# Reading an antibody interface on a Cupriavidus protein

The target is a putative quinol monooxygenase from Cupriavidus. The binder, an antibody Fv, meets it at a mostly helical site that mixes charged and nonpolar side chains.

Target sequence: MHAVVVTIEVLPEKRNAFRDAILTNAAQSLAIEPGCFTFDVLESPTEPAFLLYEIYRDAAAFKDHLAMRHFHDFDRATSAWLVSKKVAEYGRLESERLESKP

Starting design: VH: QVQLQQPGAELVKPGASVKLSCKASGYDFEDNWMHWVKQRPGHGLEWIGEILLSADYINYNEKIQKKATLTADKSSSTAFMQLSSLTSEDSAVYYCARTSISTGMDVWGAGTTVTVSS VL: DILLTQSPAILSVSPGERVSFSCRASQSISKALHWYQQRTNGSPRLLIKYTNQLLSGIPSRFSGSGSGTDFTLSINSVESEDIANYYCQQAYKLLITFGSGTKLEIK

Modelled complex:
Amino acid sequence: MHAVVVTIEVLPEKRNAFRDAILTNAAQSLAIEPGCFTFDVLESPTEPAFLLYEIYRDAAAFKDHLAMRHFHDFDRATSAWLVSKKVAEYGRLESERLESKP
Amino acid sequence: QVQLQQPGAELVKPGASVKLSCKASGYDFEDNWMHWVKQRPGHGLEWIGEILLSADYINYNEKIQKKATLTADKSSSTAFMQLSSLTSEDSAVYYCARTSISTGMDVWGAGTTVTVSS
Amino acid sequence: DILLTQSPAILSVSPGERVSFSCRASQSISKALHWYQQRTNGSPRLLIKYTNQLLSGIPSRFSGSGSGTDFTLSINSVESEDIANYYCQQAYKLLITFGSGTKLEIK
């Protein structure tokens, strides 16, 4: 599987708007993209900062995500709110997981 | 109420230009996309392009001959589309329509009927 | 670009009948399809977003289904006010495209 980790810092006054936008984009990615398996959104308790943990079938599924209108709309709507954005891609190694637990 | 107001009609000569307006009210104009859609008599809908003012973003339909230039004015909450080098094929109703993140075009103007007459 | 084919071009039904509108995409668009109604001399009106999400204020007799390439808009009991053209629109790629439309007539 293909993992993507995104770290984002936003303007403090845009924190709530970004939270709403990214939760919408996460839900859309999971609902529309057959190759998007996980889209976790983490928010810092103290800073206007977010971490996204995304799992795709493969790198091609991630390229499909980047080409979709819902992602582009999110990216365009939020671009002026960003202080920083870092994207890192990984291959997910096999390990024991608690997949049978909620 | 969320509304988009368009003038009803424009009569223009071949080769001329026209600037169509779409005045928005009842929502945050700069943070929502404005789209323009063409409909010739007896035909379906053709997407022309979109503008998102907050991002200085404009995107045009690459599959049609470029005739349109999209602009917007924040202070008047008005979107504009200028059509240039008009021919009889440009005679149509032109709609403006709004989208937000994760919406379709949920608000439409009444349309402006452009007639290109020799 | 993504082509949307709507068939048939005209549906003619009696009041109270169930009717279904077809929209087929030239490639998979997952569930990224919207449906619009346009009455004579009116603007398009968004009925359904993302295949099956009915907009507020749209009568519950309207429903949508499908995924991938094949999509359906249904009216479970047609009323005279439903006389209109119906268009599908894909929201999968940046280039927005509409289907050719299906006209609903009441006998």

Every structure and outcome here is a computer prediction, not a laboratory measurement. HC and LC mark the binder's heavy and light chains, each numbered sequentially. Each trial is made from the running best and compared with it.

## The surface around target R69 and D73

Q: HC W33, in CDR-H1, rests against target D73 and A77. LC L94, in CDR-L3, lies against target H72 and hydrogen-bonds through its backbone to R69. If you tried HC W33→N with LC L94→W, what would you anticipate for binding?

A: A predicted decline. LC W94 keeps the old contacts and adds a backbone bond to target A67, but HC N33 makes no lasting contact. Losing the ring may be the cost, though the mutations are not separated.

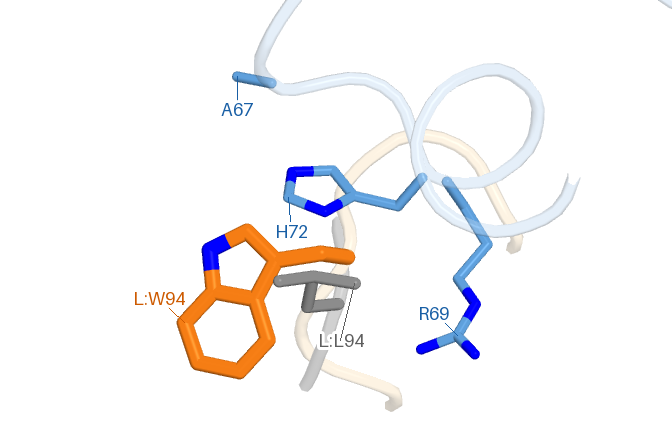
LC L94→W near target A67, R69 and H72, with the old side chain gray, the new one orange and target residues blue. Throughout, dashed lines are the polar contacts of just the one model drawn; only those that persist from model to model count as bonds in the text.

Q: Can you tell me whether HC W33→F, replacing the ring beside target D73 and A77, improves or worsens binding?

A: It is predicted to improve it, and this becomes the running best. HC F33 still meets target D73 and trades A77 for R76. The smaller ring probably fits better against these side chains.

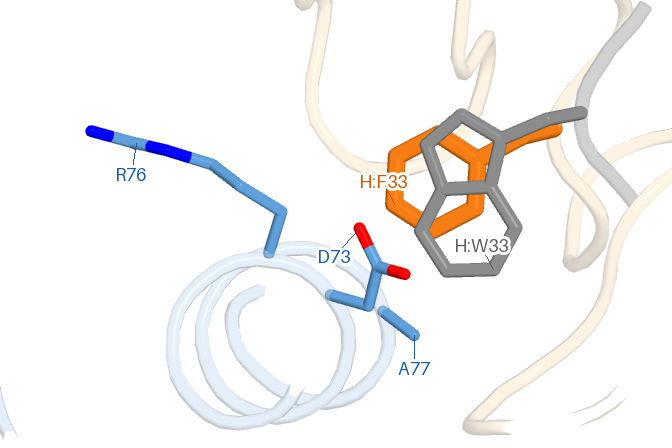
HC W33→F with target D73, R76 and A77.

Q: HC E50, in CDR-H2, forms a salt bridge with target R69 but sits near the like charge of D73. Would HC E50→D be a stronger or weaker candidate?

A: Weaker, the prediction suggests. The bridge survives and the close approach to target D73 disappears, so the contacts do not explain the decline. Glutamate's longer reach may give better geometry.

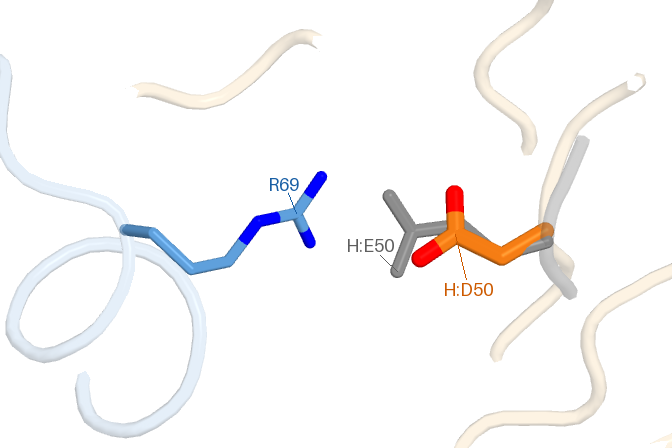
HC E50→D with target R69.

Q: LC Y92, in CDR-L3, touches target M68 and shares a backbone hydrogen bond with R69, while LC L94 lies against R69 and H72. Does LC Y92→R with LC L94→N push affinity up or down?

A: Down, as modelled. LC R92 adds a hydrogen bond to target A67's backbone, and LC N94 adds one to H72. However, packing between position 94 and target R69 goes, as do LC S30's contacts with target I32 and HC D31's bridge to target K14. The new bonds apparently cannot compensate.

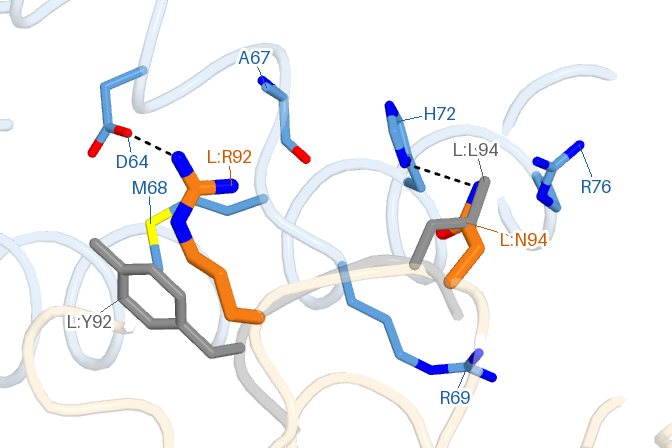
LC Y92→R and LC L94→N with target A67, M68, R69 and H72.

Q: HC F33 meets target D73 and R76, and HC I101, in CDR-H3, nestles among target A21, T24, F74 and A77. Is binding lower or higher after HC F33→Y with HC I101→L?

A: Much lower, by prediction. HC Y33 hydrogen-bonds to target D73 and R76. HC L101 gains D73 and a backbone bond to Q28 but leaves T24 and F74, and the bridge to K14 is lost. Poorer nonpolar fit or the cost of burying a hydroxyl could be responsible.

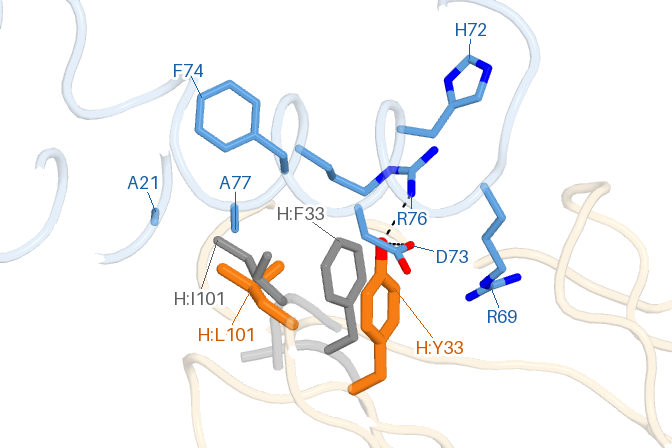
HC I101→L and HC F33→Y with target A21, D73, F74, R76 and A77.

## The first CDRs and the HC CDR-H3 loop

Q: HC D31, in CDR-H1, pairs with target K14. LC S30, in CDR-L1, touches target I32 and hydrogen-bonds to its backbone. What would you anticipate from HC D31→P with LC S30→T?

A: Essentially no predicted change. HC P31 loses the bridge and only grazes target A77. LC T30 keeps the hydrogen bond and leans on target P34, while LC K31 picks up I32. The bridge seems dispensable, unless the effects cancel.

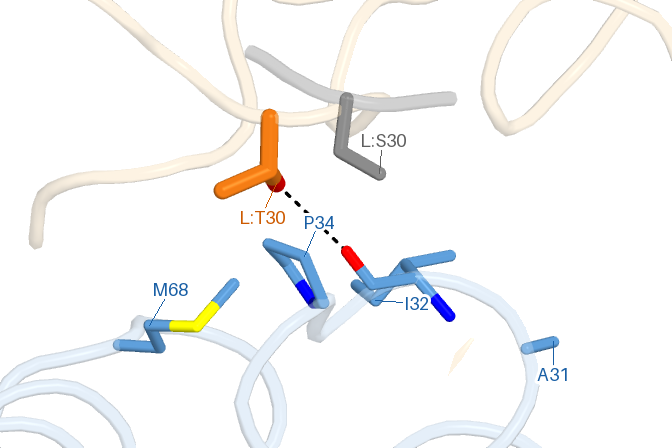
LC S30→T with target A31, I32 and P34.

Q: HC S100, in CDR-H3, has no consistent contact with the target. Does HC S100→G improve or worsen binding?

A: Neither; it looks neutral in the prediction. Glycine just brushes target D73, and the serine side chain probably contributes little.

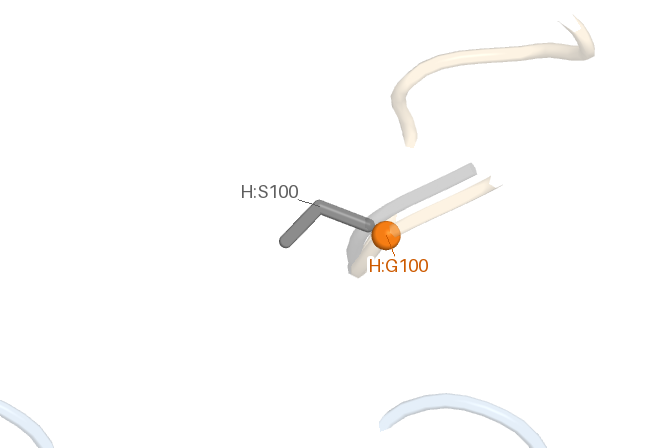
HC S100→G, with no target residue near enough to draw.

Q: HC D31 bridges to target K14, and HC S102, in CDR-H3, touches target Q28. Would HC D31→Q with HC S102→Q make a stronger or weaker candidate?

A: Neither; the computed binding seems equivalent. HC Q31 gives up the bridge for contact with target W81 and a bond to A77's backbone. HC Q102 reaches target T24 and hydrogen-bonds to Q28. These gains may merely offset the loss.

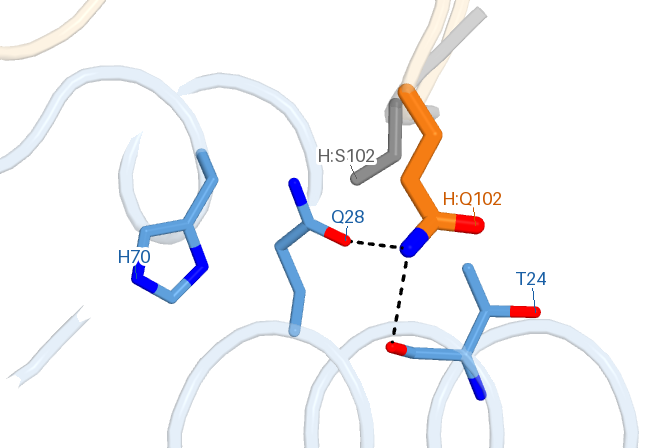
HC S102→Q with target T24 and Q28.

Q: HC S102 sits against target Q28, and LC K93, in CDR-L3, skims target A67 and R69. Does HC S102→Y with LC K93→D move affinity up or down?

A: Neither direction, as modelled. HC Y102 lies on target T24, and LC D93 only skims R69, without a salt bridge. HC I101 shifts from target A77 toward D73 and Q28, and the K14 bridge disappears. Both mutated positions seem tolerant.

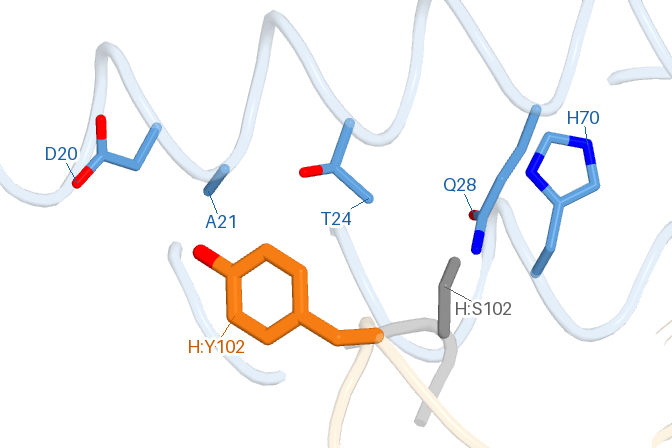
HC S102→Y with target A21, T24 and Q28.

Q: Is binding lower or higher after HC S100→P, at the serine with no regular target contact?

A: Lower, according to the prediction. Proline makes no lasting contact either, so contacts offer no explanation. Since glycine is tolerated, proline's rigid backbone may strain the loop carrying HC I101.

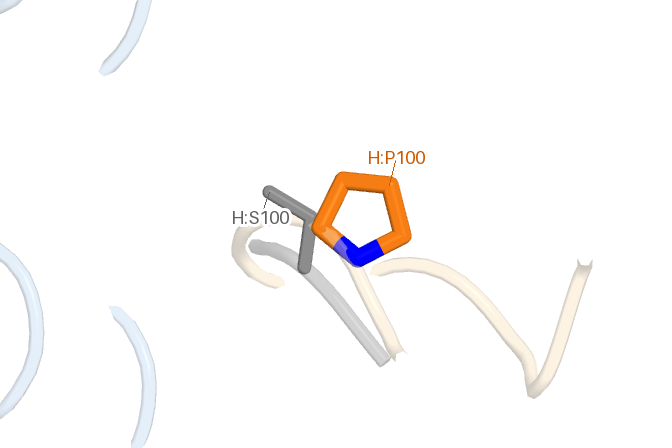
HC S100→P, with no target residue close enough to show.

## The flanks of the site

Q: LC L94 lies against target R69 and H72, with a backbone bond to R69. What would you anticipate from LC L94→S?

A: A decline in predicted binding. Serine keeps the backbone bond but loses the packing, and LC K31 replaces LC S30 in resting on target I32. Leucine's nonpolar bulk probably suits the surface of target R69 and H72.

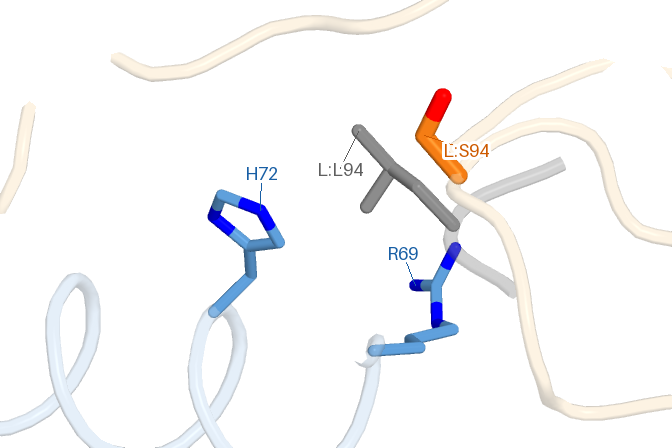
LC L94→S with target R69 and H72.

Q: HC S54, in CDR-H2, lightly touches target A77 and A80. Does HC S54→Y improve or worsen binding?

A: It is predicted to worsen it greatly. The ring settles against target A80 and W81, so the contacts alone give no reason. It may be too bulky to let the rest of the binder seat well.

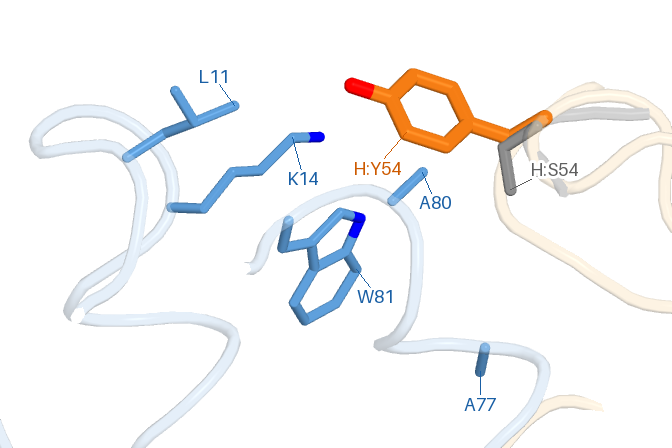
HC S54→Y with target K14, A77, A80 and W81.

Q: HC D31 pairs with target K14, while LC Y92 touches target M68 and bonds to R69's backbone. Would HC D31→E with LC Y92→L be a stronger or weaker candidate?

A: Stronger, by prediction, and both mutations join the running best. HC E31 keeps the bridge and adds a hydrogen bond to target W81. LC L92 preserves tyrosine's contacts. Glutamate's reach or leucine's fit against methionine could help, but neither is tested alone.

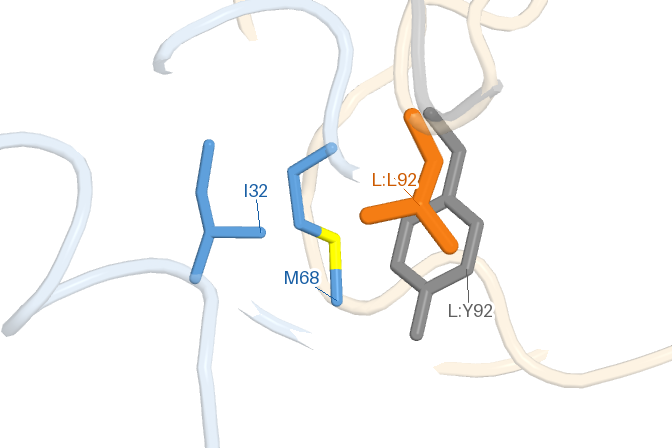
LC Y92→L with target I32 and M68.

Q: LC S30 touches target I32 and bonds to its backbone, while LC A32, also in CDR-L1, grazes it. Does LC S30→T with LC A32→D push affinity up or down?

A: Down, as computed. Contacts hardly change, apart from LC K93 meeting target A67. Threonine appeared earlier in a neutral pair, so the charge beside nonpolar target I32 is a plausible but unproven cause.

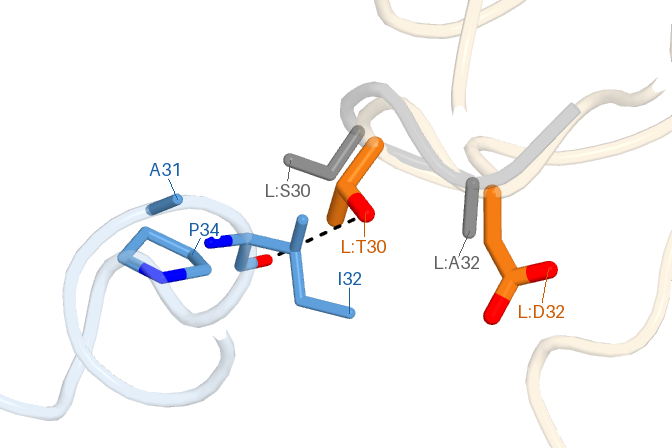
LC S30→T and LC A32→D with target A31, I32 and P34.

Q: HC E50 bridges to target R69, and LC Y50, in CDR-L2, covers target Q28 and I32. Is binding lower or higher after HC E50→S with LC Y50→A?

A: Far lower, by prediction. The variant cannot be placed reliably on the target, so its contacts are unknown. Removing the charge and the ring together probably costs too much anchoring, though their shares are unclear.

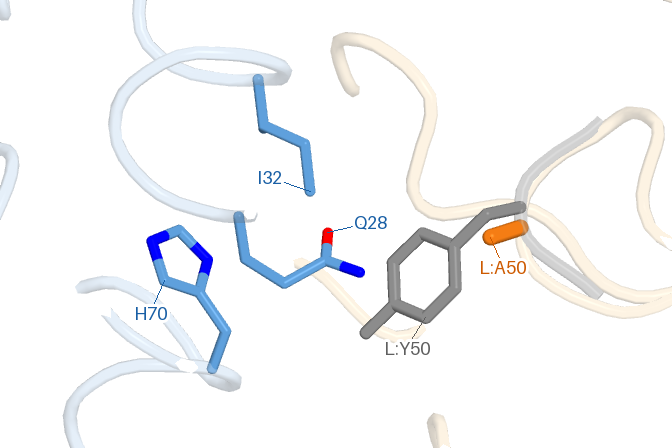
LC Y50→A, with the variant overlaid on the earlier design's pose, beside target Q28, I32 and H70.

## The whole interface

The best design overall carries HC D31→E, HC W33→F and LC Y92→L. Its predicted binding is far better than the starting design's, and its interface is modelled with confidence.

Final design: VH: QVQLQQPGAELVKPGASVKLSCKASGYDFEENFMHWVKQRPGHGLEWIGEILLSADYINYNEKIQKKATLTADKSSSTAFMQLSSLTSEDSAVYYCARTSISTGMDVWGAGTTVTVSS VL: DILLTQSPAILSVSPGERVSFSCRASQSISKALHWYQQRTNGSPRLLIKYTNQLLSGIPSRFSGSGSGTDFTLSINSVESEDIANYYCQQALKLLITFGSGTKLEIK

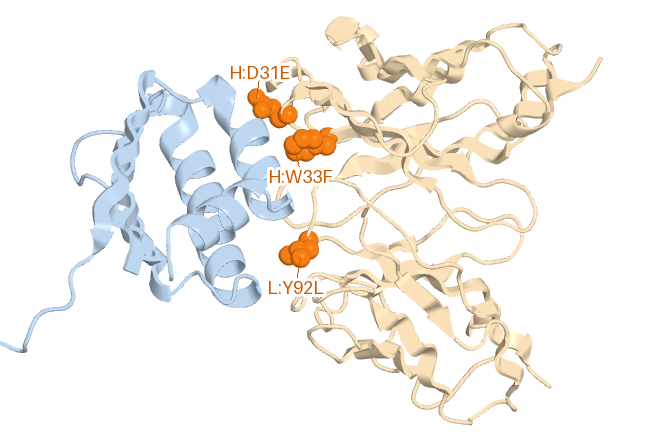
The final complex, with the target pale blue, the binder pale orange and side chains that differ from the start as orange spheres.

The predictions favor phenylalanine at HC 33 against target D73 and R76, glutamate at HC 50 for target R69, and leucine at LC 94 against target R69 and H72. With support only from paired mutations, they favor isoleucine at HC 101 among target A21, T24, F74 and A77, tyrosine at LC 50 over target Q28 and I32, glutamate at HC 31 for target K14 and W81, and leucine at LC 92 by target M68. HC L52, HC Y57 and LC I96 also line the R69–R76 stretch of the target but are untested, while HC 102 and LC 93 appear flexible in what they accept.

The predictions argue against a large ring at HC 54, proline at HC 100, a shorter acid at HC 50, serine at LC 94 and, tentatively, a negative charge at LC 32. Across this site, they favor well-fitted side chains over simply adding hydrogen bonds.